Scientist: The target is an Hpt domain protein from Beijerinckia indica, possibly just one domain of it. Its binding site is mostly helical, and our binder is a nanobody, numbered sequentially along the chain.

Target: MVLSARSVSLPPQAYRAEAEKPLLDLAFLARQTMGDEALDQELLLLFRKQAQQFLRALGTVDDRSGLALGSLAHALKGAALAVGAEAVAETADRFGQMGQGGDDTRATKAHLIETLTATIAAIDQVLDESAAHS

Starting nanobody: QVQLQESGGGLVQPGGSLRLSCAASGSLSDDTFVGWYRQVPGKERELVATIFFYANTYFADSARGRFTISRGNAKNTVYLQMNNLKPEDTAVYYCWSLDLSKGGEETWGQGTQVTVSS

The two are predicted to dock like this:
Amino acid sequence: MVLSARSVSLPPQAYRAEAEKPLLDLAFLARQTMGDEALDQELLLLFRKQAQQFLRALGTVDDRSGLALGSLAHALKGAALAVGAEAVAETADRFGQMGQGGDDTRATKAHLIETLTATIAAIDQVLDESAAHS
Amino acid sequence: QVQLQESGGGLVQPGGSLRLSCAASGSLSDDTFVGWYRQVPGKERELVATIFFYANTYFADSARGRFTISRGNAKNTVYLQMNNLKPEDTAVYYCWSLDLSKGGEETWGQGTQVTVSS
């Protein structure tokens, strides 16, 4: 890597550095499955079920019931990264790090719930569009 | 409500292994978290390992790399394989489940003693 490339300005669309993480990066998923569309759909369906289970857990379990949902957020992050669900991966990571940086636990939990819900809806749209073209 | 019964505890030397079993009185749904907690007298219960939907697993740092959790197929059983045991692993181990399809119904076993000592 040449030193002069280190000083190159960002592309004219500086927006890229500030963009929110996508709900689904389907191009990433397709690269991981080498373009196998059936496998893409199976992995999305599997992750959707995992996300739904975690979402229900967030709505029904509190700290007094003995399950530390923050400790399980690490597994959710890994599953999300595997399918290109980058927004869930980021919010699950932040939720799992509760007690750092002064974030309100309730606000971080609410954000994870919102992100999971939006991601599930995006997966449902992708799966519905695939069924309509078959 | 499902009932849980642990077995497989006992006395083992440091570096040894034990396999704990948790038998459920009925079928454990795919919407069920199942895990193992441990408790040293006078301290709070500590999550050790959890298995959930499609065999995803989580391990506490103290257990990672030494313990394995799995579900039996037809027996409605969950196993905790504990290897390279240390005196710090001495505790009462509890099987635990949470059934999300039933509004988060929790069930705890009665516990099984694990003692790691020479």

Colleague: All the structures and outcomes are model predictions, unchecked by experiment. Each step builds on the best design so far, the incumbent.

Scientist: How do threonine 50 to serine and glycine 104 to arginine affect the bound state?

Colleague: It's predicted to be greatly destabilised, with no reliable pose. Thr50 only grazes target Leu72, and Gly104 target Thr60, so their contacts don't explain it.

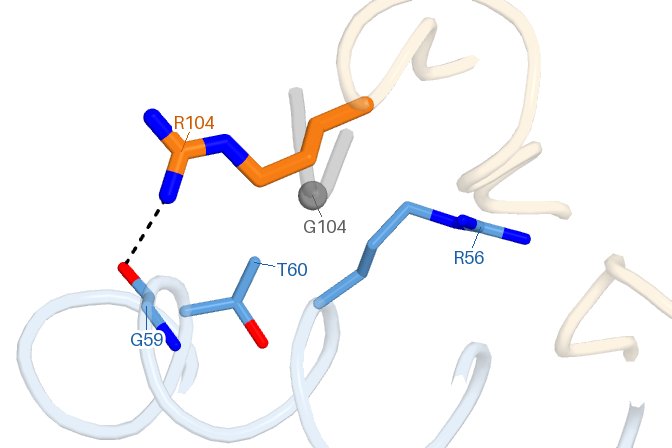
Glycine 104 to arginine near target Arg56 and Thr60, with old side chains gray, new ones orange and target residues blue. Dashes in these pictures mark polar contacts in a single prediction; the text follows the consensus of the predictions, so the two can differ.

Scientist: What if we go with aspartate 31 to tyrosine and leucine 100 to isoleucine?

Colleague: Predicted binding gets much weaker, and the placement becomes uncertain. Leu100 rests on target Gln53 and Ala57, while CDR1's Asp31 makes a salt bridge to target Arg56 that neutral tyrosine cannot replace.

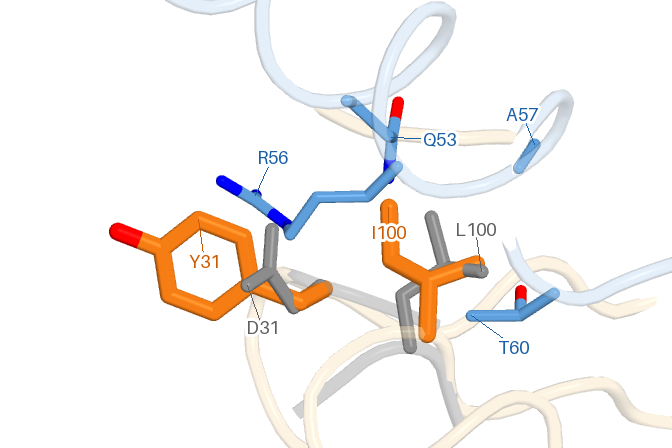
Aspartate 31 to tyrosine and leucine 100 to isoleucine, overlaid near target Arg56 and Ala57.

Scientist: Does the variant with phenylalanine 33 to glutamine and glutamate 106 to threonine lose affinity?

Colleague: Yes, a lot in the prediction, and no clear pose emerges. Glu106 hardly reaches the target, but Phe33 covers target Gln53 and Leu72, where polar glutamine may fit poorly.

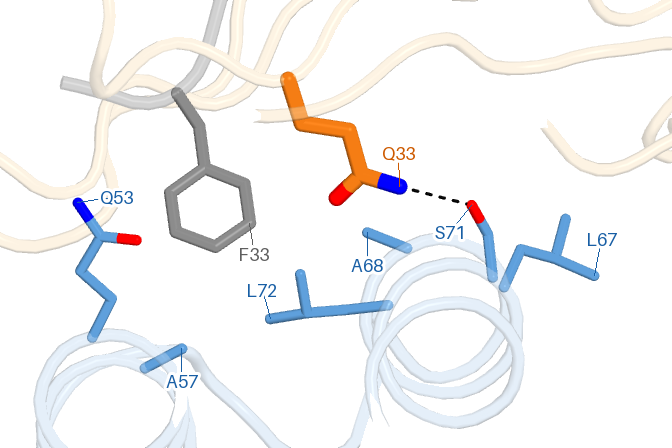
Phenylalanine 33 to glutamine beside target Gln53 and Leu72.

Scientist: Should I prioritize tyrosine 58 to arginine with leucine 98 to isoleucine?

Colleague: No, expected binding falls steeply, without a dependable pose. Tyr58 lies against target Ser71, and CDR3's Leu98 against target Val61. Either the added charge or the altered branching could be responsible.

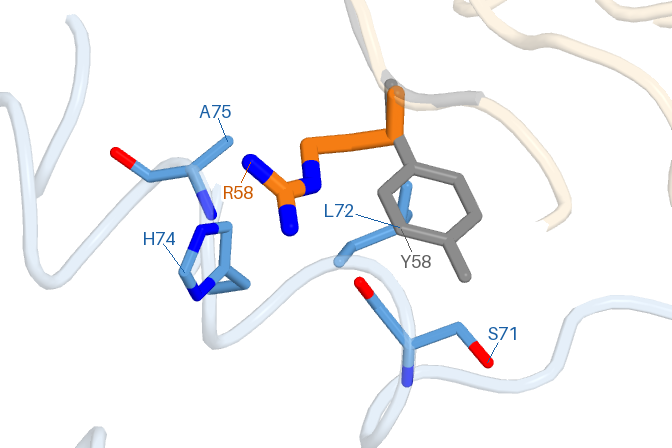
Tyrosine 58 to arginine, overlaid near target Ser71 and His74.

Scientist: Do phenylalanine 53 to asparagine and leucine 100 to phenylalanine leave binding unchanged?

Colleague: No, computed binding drops sharply and the pose is unresolved. The ring lying across target Lys49, Gln50 and Gln53 goes, and a new one may crowd target Ala57.

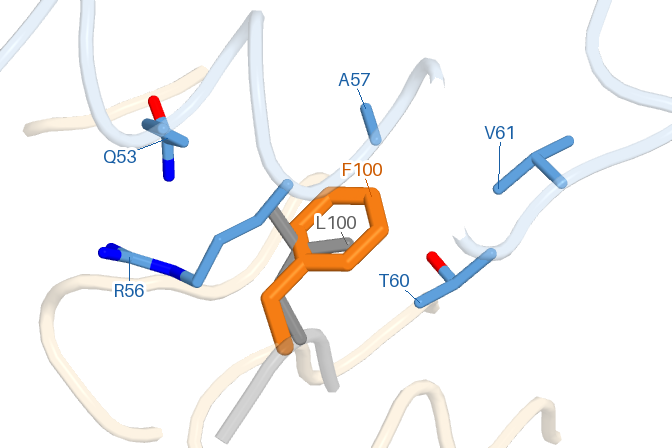
Leucine 100 to phenylalanine, overlaid near target Gln53 and Ala57.

Scientist: What happens to binding with phenylalanine 52 to serine and phenylalanine 53 to methionine?

Colleague: It's predicted to go down, with no trustworthy placement. CDR2 gives up two rings, and serine is probably too small to cover target Ala75 as Phe52 does.

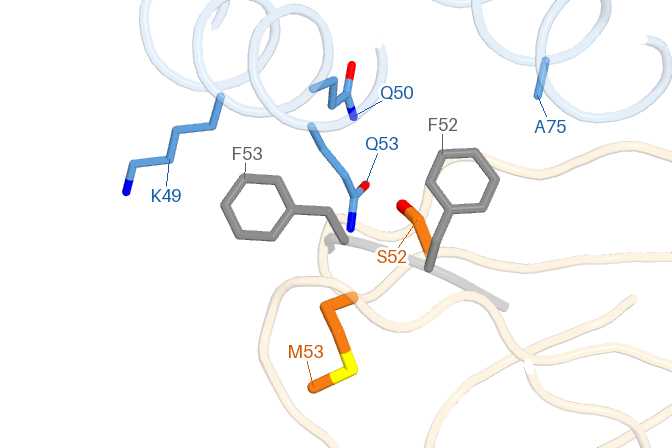
Phenylalanine 52 to serine and phenylalanine 53 to methionine near target Gln50 and Ala75.

Scientist: How would you characterise the bound state with aspartate 31 to tyrosine and tyrosine 58 to histidine?

Colleague: It's modelled as destabilised, with no settled pose. The ring against target Ser71 shrinks, and the charge facing target Arg56 disappears again, making that loss a suspect.

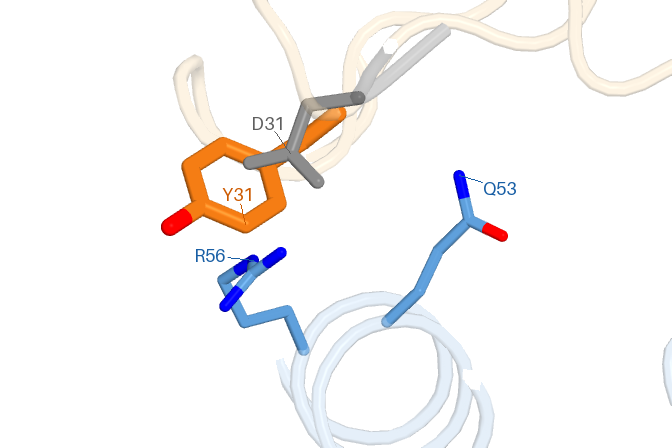
Aspartate 31 to tyrosine, overlaid near target Gln53 and Arg56.

Scientist: Suppose we take threonine 32 to tyrosine and phenylalanine 33 to proline?

Colleague: Predicted binding weakens, and the pose is doubtful. Thr32 has no lasting target contact, but proline removes the ring on target Leu72 and may distort CDR1.

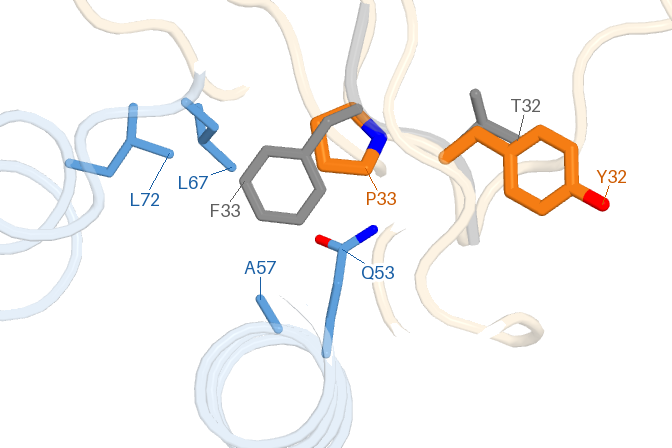
Threonine 32 to tyrosine and phenylalanine 33 to proline, overlaid near target Gln53 and Leu72.

Scientist: Is affinity lost with threonine 32 to histidine and phenylalanine 53 to tyrosine?

Colleague: No, predicted affinity is about the same. His32 gains a backbone hydrogen bond with target Gln53, while Tyr53 only brushes that residue and leaves target Lys49 and Gln50. Those may cancel out. The starting design remains the incumbent.

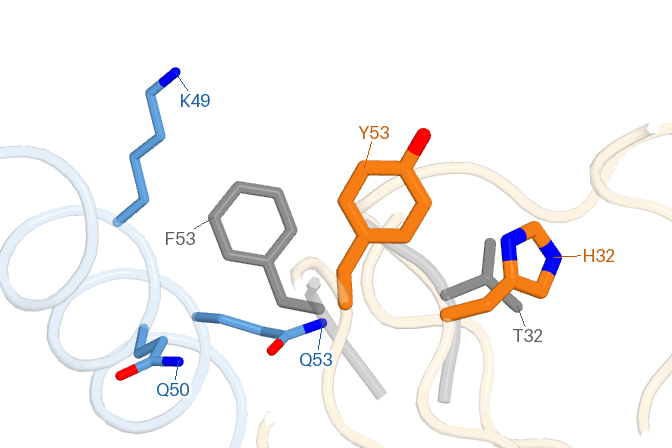
Threonine 32 to histidine and phenylalanine 53 to tyrosine near target Gln50 and Gln53.

Scientist: Is phenylalanine 52 to serine with leucine 98 to valine worth prioritizing?

Colleague: No, expected binding falls a long way, with no credible pose. Both swaps trim hydrophobic side chains, plausibly leaving gaps over target Ala75 and Val61.

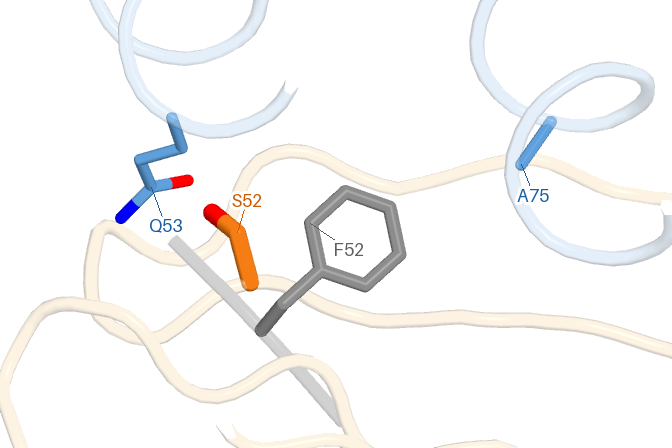
Phenylalanine 52 to serine beside target Gln53 and Ala75.

Scientist: Is binding unchanged by phenylalanine 53 to leucine and tyrosine 54 to threonine?

Colleague: No, predicted binding rises greatly, and this becomes the incumbent. The old rings touch target Leu46, Lys49, Gln50 and Gln53, yet neither replacement makes a steady contact. Instead the nanobody shifts: its Thr57 and Tyr58 engage target Gln50, and framework Tyr37 meets target Ser71. Its Asp30 lets go of target Gln53, and its Phe52 of target Ala75. Shedding bulk may allow a better seating.

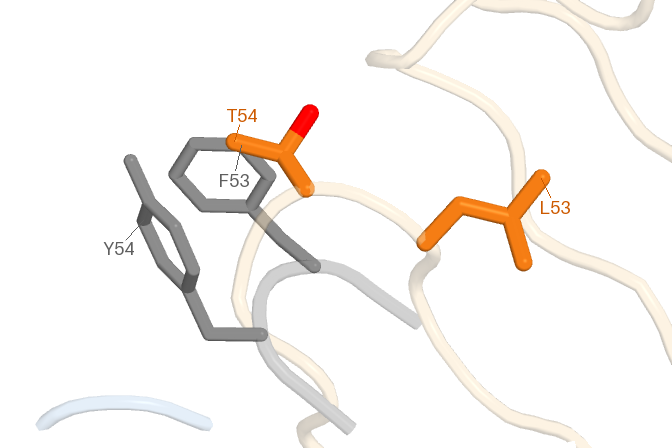
Phenylalanine 53 to leucine and tyrosine 54 to threonine, overlaid on the new pose with no target residue close enough to draw.

Scientist: What happens in the variant with tyrosine 58 to glutamine and leucine 100 to isoleucine?

Colleague: Binding is predicted to go up, so both swaps join the incumbent. Gln58 drops Tyr58's backbone hydrogen bond with target Gln50. Ile100 sits on target Gln53 and Ala57, where leucine covered Arg56, Ala57 and Thr60. The pose moves again, with the nanobody's Asp30 and Asp31 hydrogen bonding to target Gln53 and its Phe33 reaching target Ala57. Isoleucine's earlier poor showing may therefore reflect its partner swap or the older pose.

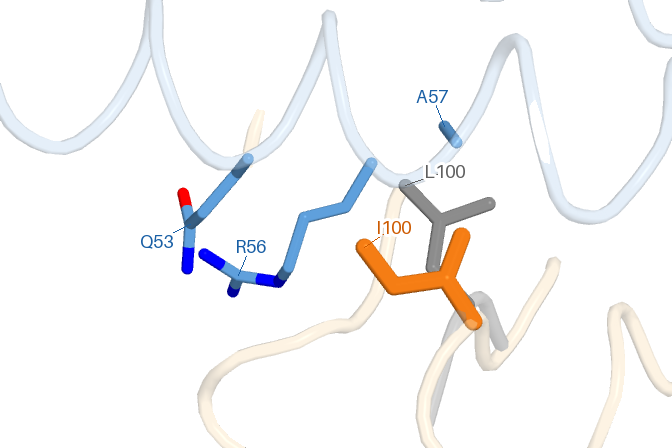
Leucine 100 to isoleucine near target Gln53 and Ala57, with the old binder overlaid on the new pose.

Scientist: What do threonine 54 to tyrosine and asparagine 56 to leucine do to the bound state?

Colleague: They're predicted to destabilise it greatly. In the incumbent, Thr54 now hydrogen bonds to target Gln50, and Asn56 touches target Leu43. Tyr54 moves to target Lys49 and Leu56 to target Gln50, while the nanobody's Leu47 and Thr50 leave target Ser71. Bulk here may push the binder out of position.

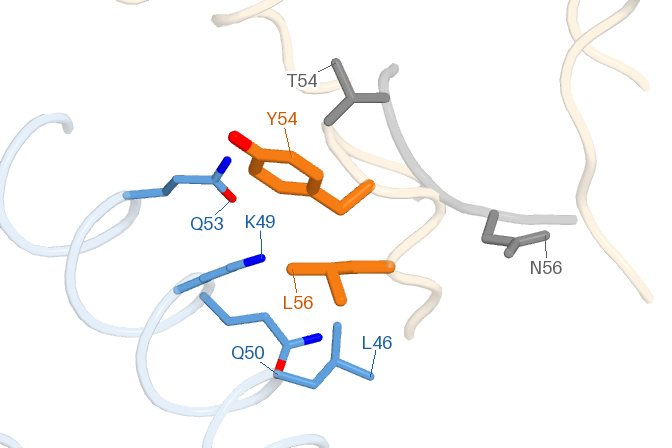
Threonine 54 to tyrosine and asparagine 56 to leucine near target Lys49 and Gln50, with the old binder overlaid.

Scientist: And if we go with alanine 55 to leucine and leucine 98 to phenylalanine?

Colleague: Computed binding gets much weaker. Leu55 loses alanine's faint touch on target Gln50. Phe98 keeps target Val61 and adds Ala68 and Leu72, but the nanobody's Phe33 leaves target Ala57 and Ala75, and its Thr50 loses a hydrogen bond to target Ser71. The ring may gain contacts at its neighbours' expense.

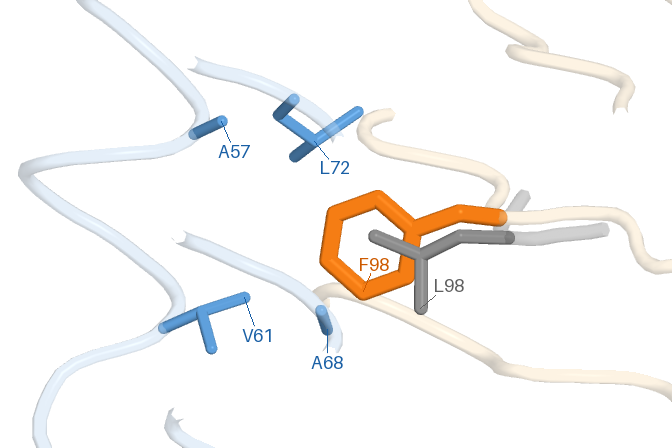
Leucine 98 to phenylalanine among target Val61, Ala68 and Leu72.

Scientist: Do aspartate 31 to glycine and threonine 50 to serine cost affinity?

Colleague: Yes, heavily in the prediction, and no firm pose remains. Glycine removes the carboxylate facing target Gln53 and Arg56. Thr50 now hydrogen bonds with target Ser71, His74 and Ala75; serine keeps the hydroxyl but lacks a methyl that may help position it.

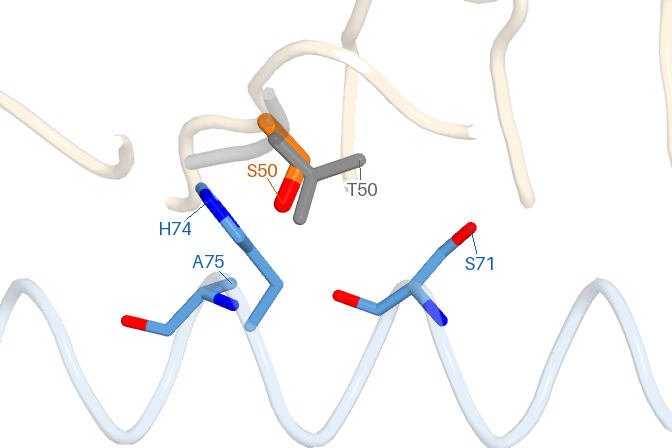
Threonine 50 to serine, overlaid near target Ser71, His74 and Ala75.

Scientist: Should phenylalanine 33 to leucine with glycine 103 to asparagine be a priority?

Colleague: No, expected binding falls. Leu33 keeps target Leu72 and Ala75 but misses Ala57. Asn103 trades glycine's backbone hydrogen bond with target Arg64 for contact with target Thr60. The nanobody's Phe52 also leaves target Leu76 and Ala79, suggesting looser hydrophobic packing.

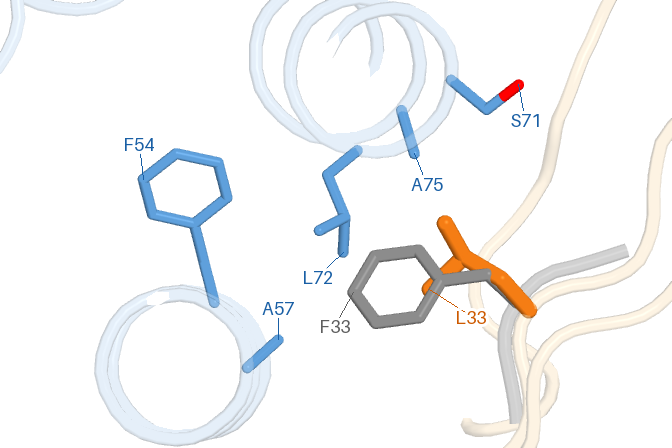
Phenylalanine 33 to leucine among target Ala57, Leu72 and Ala75.

Scientist: Does binding stay the same with phenylalanine 59 to tyrosine and glutamate 106 to tyrosine?

Colleague: No, modelled binding drops sharply, leaving the placement unclear. Phe59 rests on target Leu43, where a hydroxyl may be unwelcome. Glu106 merely skims target Ala68, so its contacts explain little.

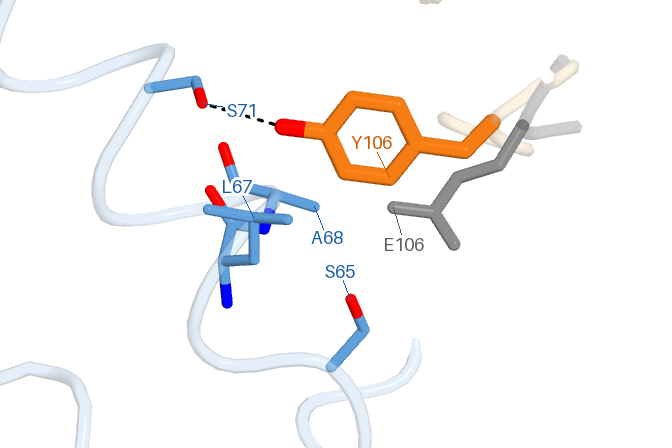
Glutamate 106 to tyrosine near target Leu67 and Ala68.

Scientist: What becomes of binding with isoleucine 100 to histidine and glycine 103 to leucine?

Colleague: It's predicted to fall a long way, with no convincing pose. Histidine brings a polar ring to target Ala57, and leucine may disturb the backbone geometry that lets Gly103 bond with target Arg64.

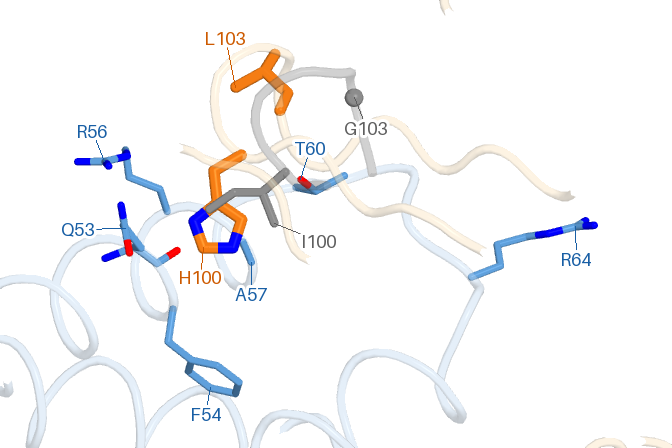
Isoleucine 100 to histidine and glycine 103 to leucine near target Ala57 and Arg64.

Scientist: Which design comes out best?

Colleague: The incumbent carrying Leu53, Thr54, Gln58 and Ile100. It's predicted to bind far better than the start, with moderate confidence in its interface.

Final nanobody: QVQLQESGGGLVQPGGSLRLSCAASGSLSDDTFVGWYRQVPGKERELVATIFLTANTQFADSARGRFTISRGNAKNTVYLQMNNLKPEDTAVYYCWSLDISKGGEETWGQGTQVTVSS

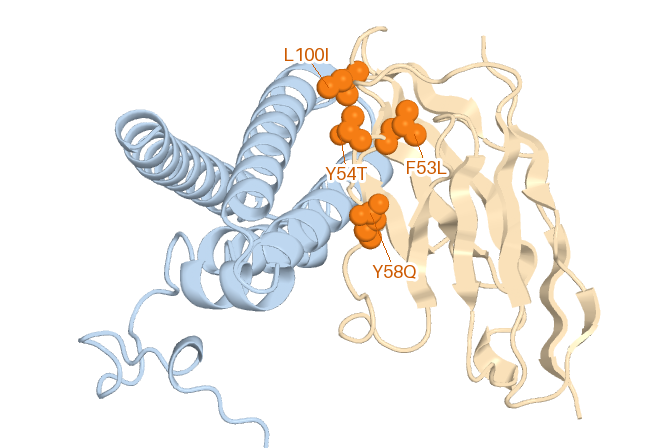
The final complex, with the target pale blue, the binder pale orange and changed side chains as orange spheres.

Scientist: So what does this target want?

Colleague: The predictions favor hydrophobic cover on its helices: the binder's Phe33 over target Ala57, Leu72 and Ala75, Phe52 over Ala75, Leu76 and Ala79, and Phe59 on Leu43. Mid-sized aliphatic side chains suit binder positions 98 and 100, against target Val61 and Ala57.

For polar anchors, they favor the binder's Asp31 facing target Arg56, Thr50 along target Ser71 to Ala75, Thr54 at target Gln50, and Gly103 beside target Arg64. They disfavor rings at binder positions 54, 98 and 100, shrinking Phe33 or Phe52, and removing Asp31's charge. Every step pairs two swaps, so each single-position preference remains an inference.